# Mutating a nanobody against the toxin Txe

The target is the bacterial plasmid-encoded toxin Txe: MIEIFWGDYFKKRYKKWFQKNQNLANIFEMRVTEFSTNPFNPVLKTHSLSGRLSGCWAFRINYKFRIIFRFLDENKTKVQLIDIGSHGEVY

The starting nanobody, numbered sequentially along its chain, is: DVQLVESGGGLVQPGGSLRLSCAASGRTSSIYVSGWFRQAPGKEREFVVAINSKGLKLDAVSLEGRFTISRDNAKNTVYLQINSLRPEDTAVYYCASSTRRGIFLFVDPEDVDYWGQGTLVTVSS

The two are predicted to dock like this:
Amino acid sequence: MIEIFWGDYFKKRYKKWFQKNQNLANIFEMRVTEFSTNPFNPVLKTHSLSGRLSGCWAFRINYKFRIIFRFLDENKTKVQLIDIGSHGEVY
Amino acid sequence: DVQLVESGGGLVQPGGSLRLSCAASGRTSSIYVSGWFRQAPGKEREFVVAINSKGLKLDAVSLEGRFTISRDNAKNTVYLQINSLRPEDTAVYYCASSTRRGIFLFVDPEDVDYWGQGTLVTVSS
Repeated sequence: MIEIFWGDYFKKRYKKWFQKNQNLANIFEMRVTEFSTNPFNPVLKTHSLSGRLSGCWAFRINYKFRIIFRFLDENKTKVQLIDIGSHGEVY
Repeated sequence: DVQLVESGGGLVQPGGSLRLSCAASGRTSSIYVSGWFRQAPGKEREFVVAINSKGLKLDAVSLEGRFTISRDNAKNTVYLQINSLRPEDTAVYYCASSTRRGIFLFVDPEDVDYWGQGTLVTVSS
């Protein structure tokens, strides 16, 4: 399983998101668990980002919400979560 | 109820390593998240690392991966391996657990259900 790192910015964004989306708690945990097992699992739609977010990646929680992250190592065994939200909120 | 007892604290030199243990007793089957917090003098208690019942681990990015949690389910014990110790790691280290789902909520002390008494780690300069 990959190791997931959490910083103050993501903590703040997650708390705000969770307060509005408590009904997605089970889906969220399932997707993060799938991500930690295989970050390139096709169900996640994991892809690299460009422009302002060059160096970052995204994976989907569901049709609306995604998590922005970056890899911390060359072997892609450690990630830092950066942001969470809808397309307009995180891009 | 759940009782948590830490051990393994002490005085270490910079660059050294230390392993802390946390033995859980009581209604341990209800524990969903286990982890570690620390509190340096004059500072607020801060999240270090956690592991949930499914093996998902969450780490504080500021600690640069120097802190590793592991679990021995047969002994109801979680461990904290601390490597490359620095003077700023001097703190009381607290074992913590929660019966609520959501490892990402566990990063706040307000969402912890059970605390140990703490074990002091001092890193000499």

All structures and binding effects described here are computed predictions, and none has been measured.

## Round 1: R101V

With R101V in the nanobody's CDR3, the modelled interface improves. The arginine only grazes the target's N26 and E29, and the valine makes no lasting contact, while binder L105 picks up target Y14. A long, flexible side chain that never settles into a salt bridge may be dispensable, and a β-branched one may steady the loop. R101V is carried forward.

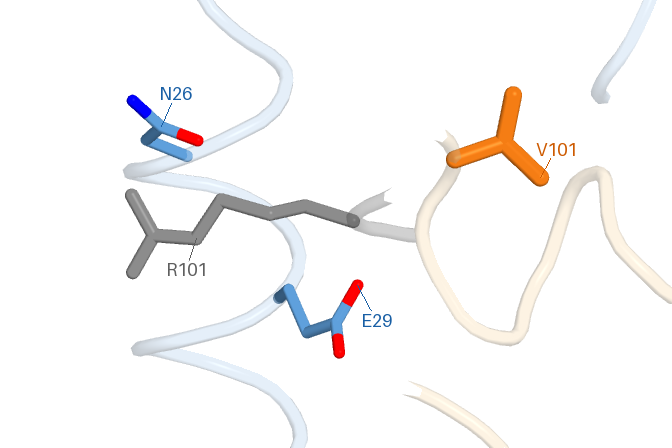
R101V beside target N26 and E29, with the old side chain gray, the new one orange and target residues blue. These views use one predicted model apiece and draw its polar contacts as dashes; a bond that most other predictions lack is treated as absent in the text.

## Round 2: F104Y

F104Y, also in CDR3, scores far below the best design so far. The phenylalanine sits in a hydrophobic pocket formed by target W6, Y14, F28, V32 and L81. Tyrosine reaches E29 but loses L81, and binder L56 comes away from target V32. The added hydroxyl is probably hard to accommodate among nonpolar side chains, where nothing repays the cost of removing its water.

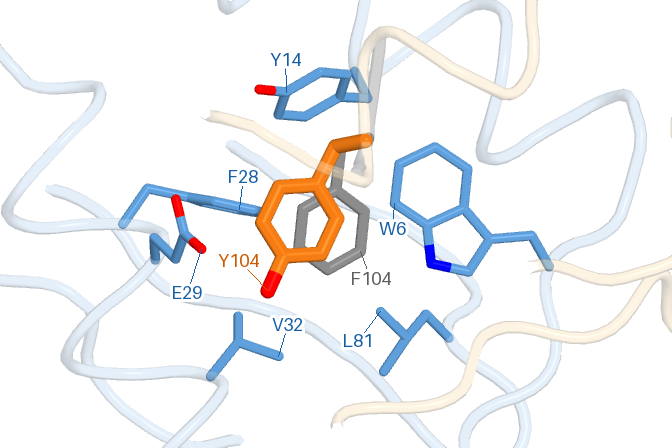
F104Y among target W6, Y14, F28, E29, V32 and L81.

## Round 3: N52F

The CDR2 mutation N52F makes the nanobody much less likely to bind, by the model. The asparagine hydrogen-bonds to target E29, whereas phenylalanine has no donor and finds no steady partner. The backbone of binder I103 also loses its bond to E29, and binder L105 leaves target F18. A new salt bridge from binder D108 to target K11 does not compensate, suggesting that the polar network around E29 matters more.

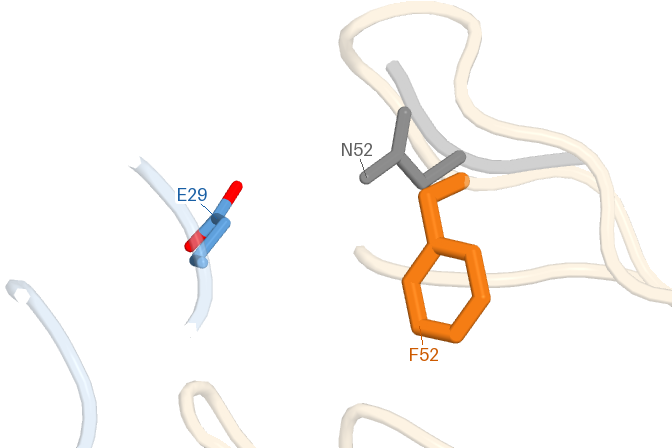
N52F beside target E29.

## Round 4: L56S

The modelled interface deteriorates sharply with L56S in CDR2. Leucine rests against V32 on a target helix, and serine trades that contact for a hydrogen bond to S36, one turn along. Water can supply a similar bond, so the exchange is probably a poor return for uncovering a hydrophobic patch.

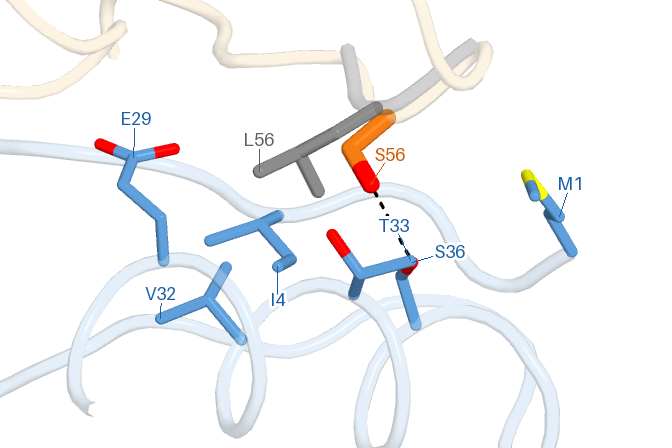
L56S with target M1, I4, E29, V32, T33 and S36.

## Round 5: G102P

G102P in CDR3 scores about level with the best design so far. Glycine and proline both just brush target E29, although binder D108 gains a salt bridge to target K11. The loop seems to tolerate a more rigid backbone here without profiting from it, and G102 stays.

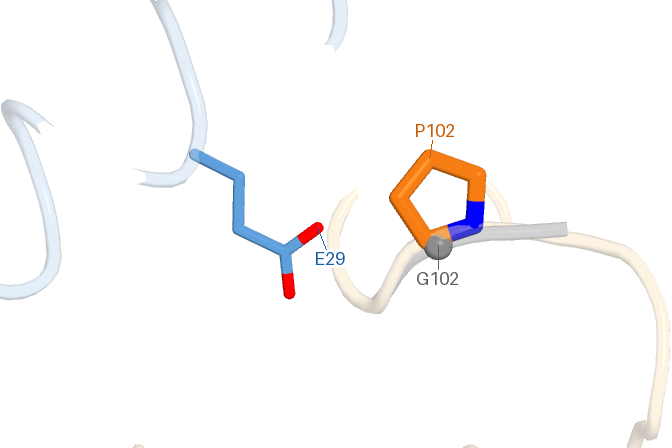
G102P beside target E29.

## Round 6: K57E

The CDR2 charge reversal K57E is expected to give a weaker binder. Both side chains have only marginal contact with target I4, so the contacts do not explain the drop. Longer-range repulsion from the target's E3 is possible, but that is conjecture.

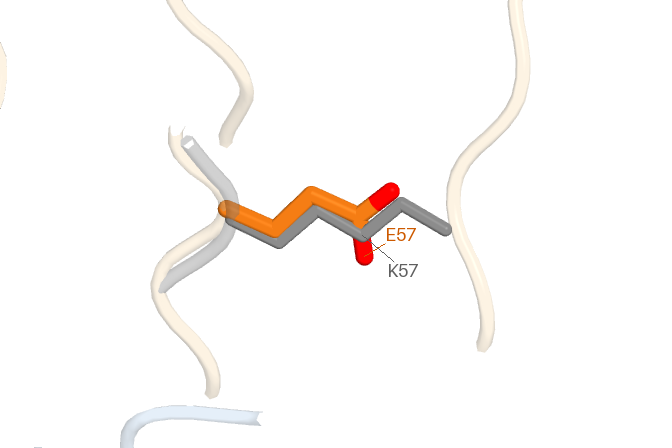
K57E, with no target residue close enough to be drawn.

## Round 7: L58Q

L58Q in CDR2 falls far below the best design so far in score. Leucine lies across I4 and W6 of a target strand, and glutamine keeps only W6. Binder V61, in the framework, loses its backbone bond to W6, while the I103 bond to target E29 and the L105 contact with target F18 also go.

Binder L105 and V107 gain contacts with target W6 and K15, respectively, to no avail. A polar amide on this hydrophobic face appears to unsettle both the strand pairing and CDR3.

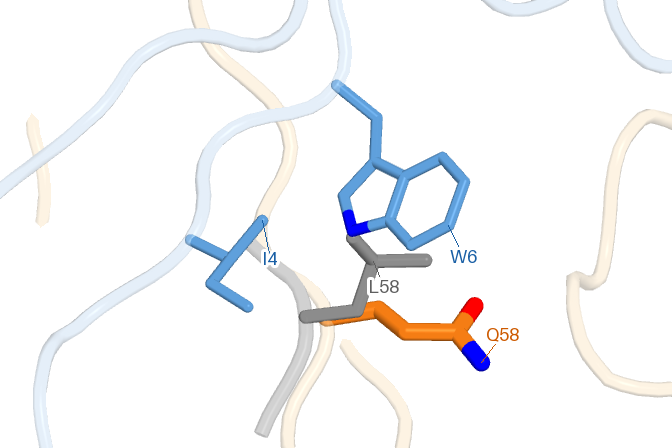
L58Q against target I4 and W6.

## Round 8: S34T

The modelled interface is essentially unchanged by S34T in CDR1. Neither residue has a persistent contact with Txe, so the extra methyl group presumably has little to gain or disturb. The serine is retained.

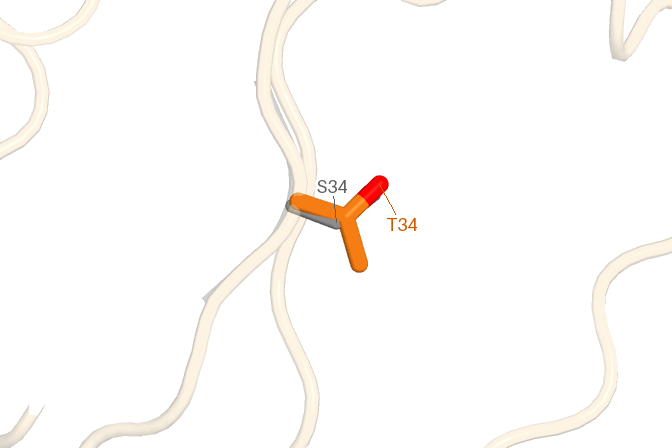
S34T, with no target residue near enough to be shown.

## Round 9: L56N

With L56N, a much weaker binder is expected. Asparagine gives up the leucine's contact with target V32 and hydrogen-bonds to T33 instead. Binder N52 and I103 both lose their bonds to target E29. As with serine, a new polar contact seems unable to replace nonpolar cover over V32.

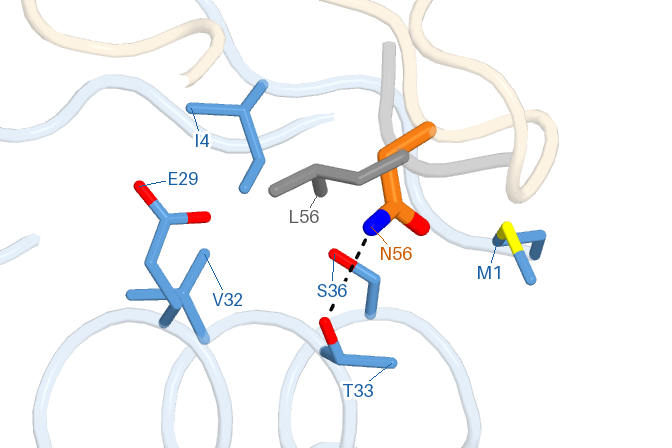
L56N with target M1, I4, E29, V32, T33 and S36.

## Round 10: F104I

F104I scores below the best design so far. Isoleucine still touches target W6, Y14 and F28, but falls short of V32 and L81. Being hydrophobic is evidently not enough, and the smaller, branched side chain probably leaves part of the pocket empty.

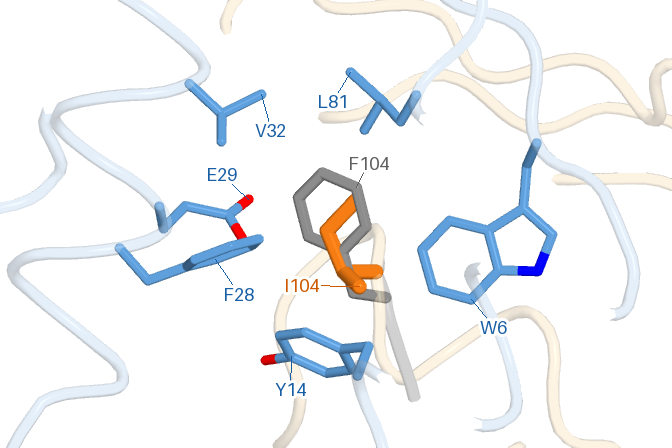
F104I among target W6, Y14, F28, E29, V32 and L81.

## Round 11: F104W

By the model, F104W leaves the nanobody less likely to bind. Tryptophan keeps all of the phenylalanine's partners and adds target I4. However, binder L56 loses target V32, and binder I103 loses its backbone bond to E29. The larger ring seems to fit only by displacing its neighbours, so extra contact at one position can be a net loss.

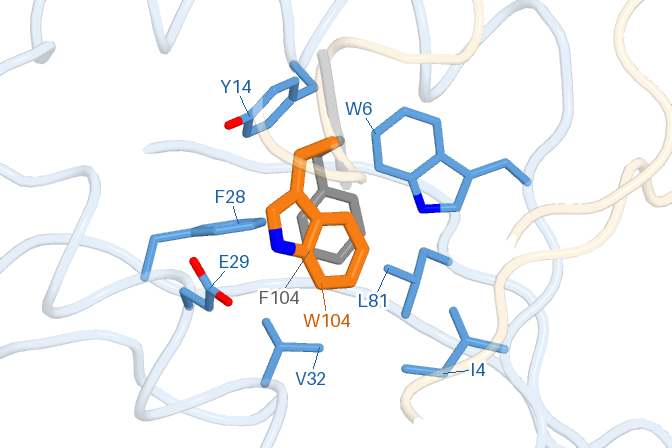
F104W among target I4, W6, Y14, F28, E29, V32 and L81.

## Round 12: F104V

F104V causes the modelled interface to deteriorate. Like isoleucine, valine retains target W6, Y14 and F28 and misses V32 and L81. This supports the idea that the pocket needs the reach of a phenyl ring.

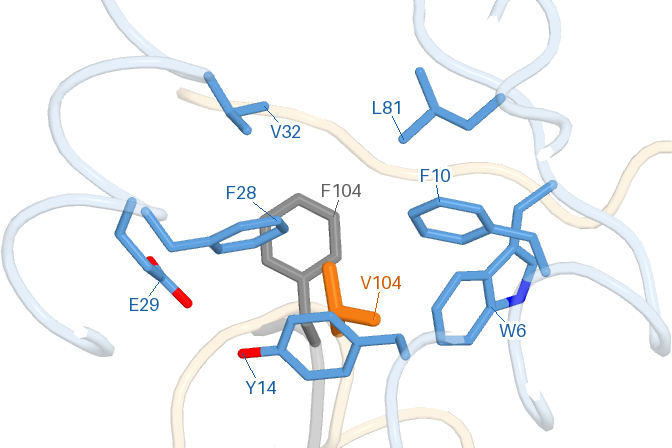
F104V among target W6, F10, Y14, F28, E29, V32 and L81.

## Round 13: L56M

L56M is expected to weaken binding, though less than the serine or asparagine did. Methionine preserves the contact with target V32 and extends to S36. Staying nonpolar probably limits the damage, but a flexible chain may cost more to hold in place than the compact leucine.

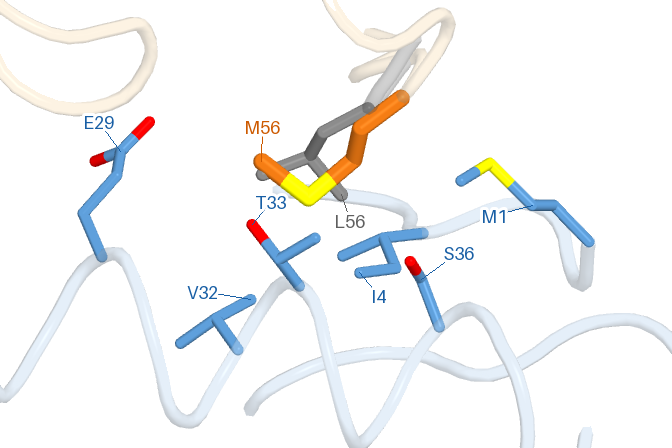
L56M with target M1, I4, E29, V32, T33 and S36.

## Round 14: F104N

The F104N design scores far below the best design so far. Asparagine remains against target W6, Y14 and F28, and even hydrogen-bonds to Y14. It loses V32 and L81, however, and the bond from binder I103 to target E29 disappears. It likely suffers twice, being both too small and too polar for the pocket.

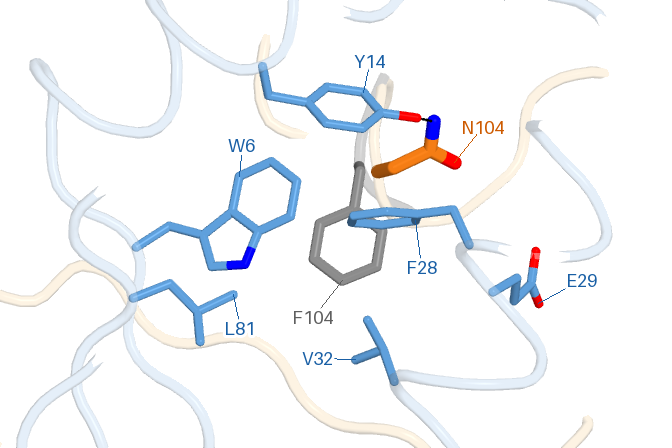
F104N among target W6, Y14, F28, E29, V32 and L81.

## Round 15: L105W

L105W in CDR3 makes binding less likely, by the model. Leucine touches both Y14 and F18, a helical turn apart on the target, whereas tryptophan holds only F18. The broad, rigid indole may be unable to nestle between these aromatic side chains.

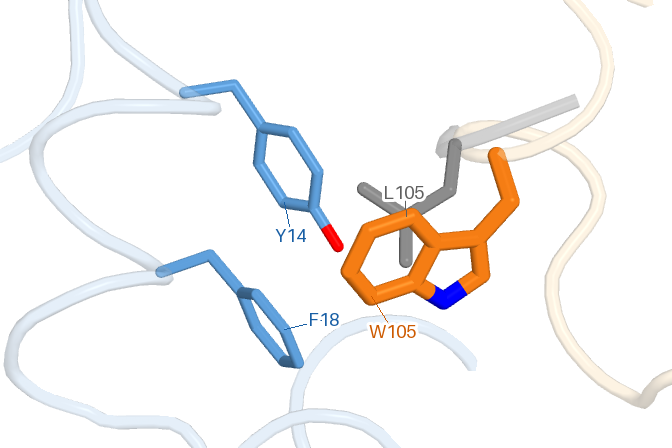
L105W beside target Y14 and F18.

## Round 16: D59G

D59G in CDR2 scores above the best design so far. The aspartate pairs its backbone with target I4 and W6 and touches F5, but it also puts a negative charge close to target E3. Glycine gives up the F5 contact and keeps the backbone hydrogen bonds. Relief of charge repulsion is the likeliest explanation, although glycine's backbone freedom could contribute. D59G joins R101V.

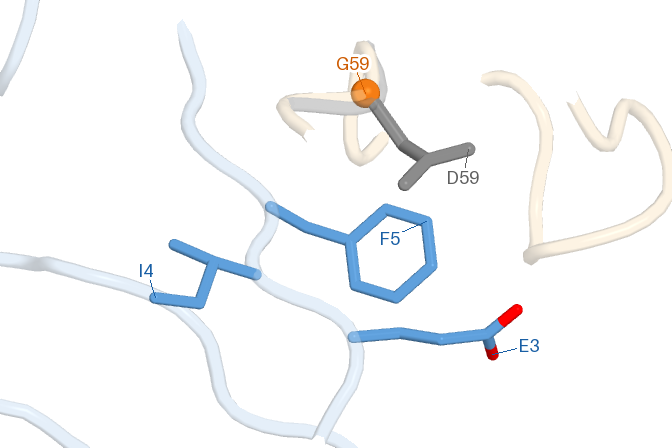
D59G beside target E3, I4 and F5.

## Round 17: L58F

On this new background, the modelled interface deteriorates with L58F. Phenylalanine keeps target I4 and W6 and adds F5. Binder L56 also gains a contact with I4, and binder K57 forms a backbone bond to it. These gains do not account for the decline, though the bulkier ring may strain the fit along the strand.

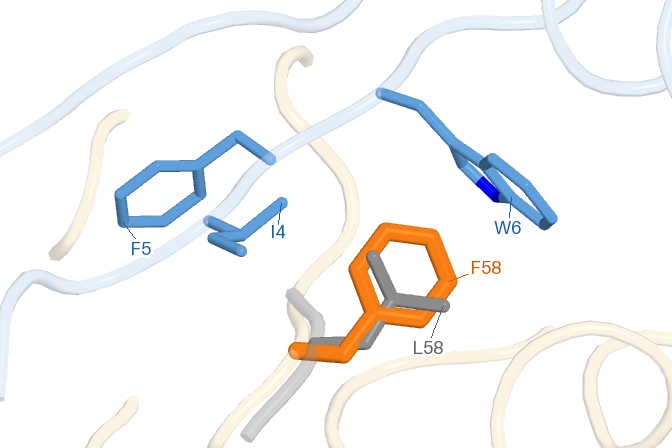
L58F against target I4, F5 and W6.

## Round 18: F104N

F104N, now tested with D59G in place, is again expected to give a weaker binder, though by a smaller margin. Asparagine touches target W6, Y14 and F28, this time without the hydrogen bond to Y14, and once more loses V32 and L81. The preference for phenylalanine holds on both backgrounds.

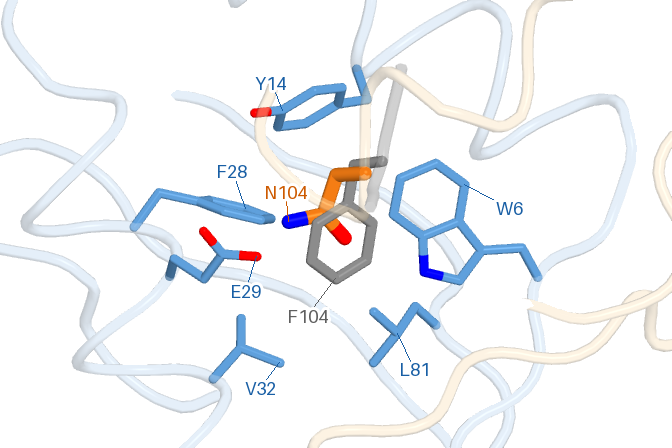
F104N on the D59G background, among target W6, Y14, F28, E29, V32 and L81.

## Round 19: V107P

With V107P in CDR3, a stronger binder is expected. Valine leans against target W6 and K11. Proline keeps W6 and engages K11 through a backbone hydrogen bond instead. Since proline has no amide hydrogen, its carbonyl must be the acceptor, and the ring may hold the loop in a shape that presents it well. V107P is kept.

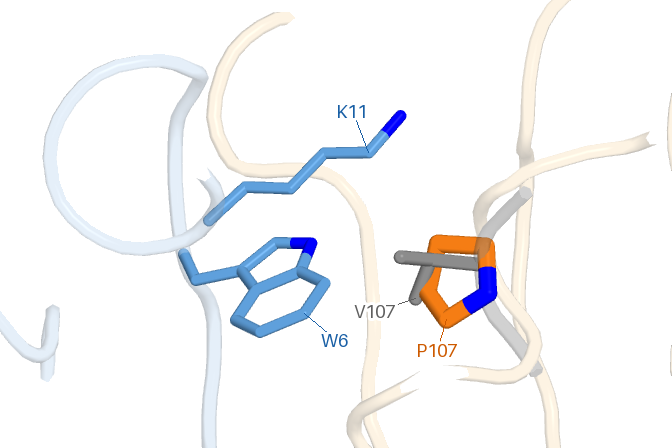
V107P beside target W6 and K11.

## The final design: R101V+D59G+V107P

The best design overall scores far above the starting nanobody, and its interface is predicted with confidence.

Its sequence is: DVQLVESGGGLVQPGGSLRLSCAASGRTSSIYVSGWFRQAPGKEREFVVAINSKGLKLGAVSLEGRFTISRDNAKNTVYLQINSLRPEDTAVYYCASSTRVGIFLFPDPEDVDYWGQGTLVTVSS

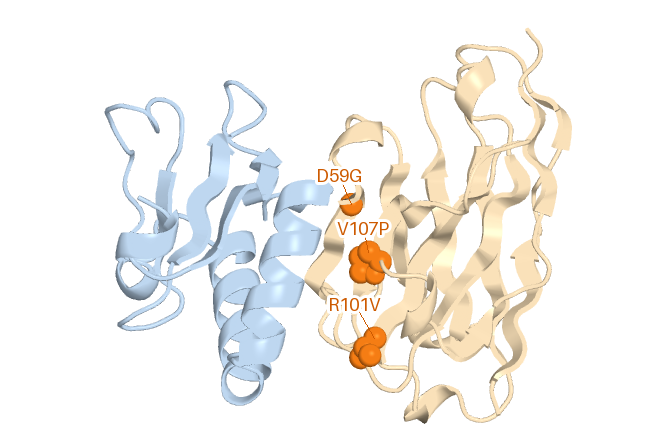
The final complex, with Txe pale blue, the nanobody pale orange and the side chains that differ from the start as orange spheres.

## What Txe wants from a binder

The predictions favor a closely fitted hydrophobic core. Binder F104 fills the pocket of target W6, Y14, F28, V32 and L81, and every smaller, larger or more polar replacement tried scores lower. Leucine is the preferred residue among those tested at binder positions 56, 58 and 105, covering target V32, the I4 to W6 strand, and Y14 and F18, respectively.

Around that core, the modelled interface relies on well-placed polar groups. Binder G59 and V61 pair their backbones with the target strand, and binder Y32, N52 and the I103 backbone hydrogen-bond to target E29. On the target's K11 to F18 helix, binder P107 bonds to K11 and binder D108 forms a salt bridge with K15. Valine is favored over arginine at binder position 101, despite making no steady contact.

The predictions argue against acidic residues at binder position 59, next to target E3, and less explicably at 57. They also disfavor trading hydrophobic cover for a surface hydrogen bond, removing the donor at 52, or enlarging side chains that already fit.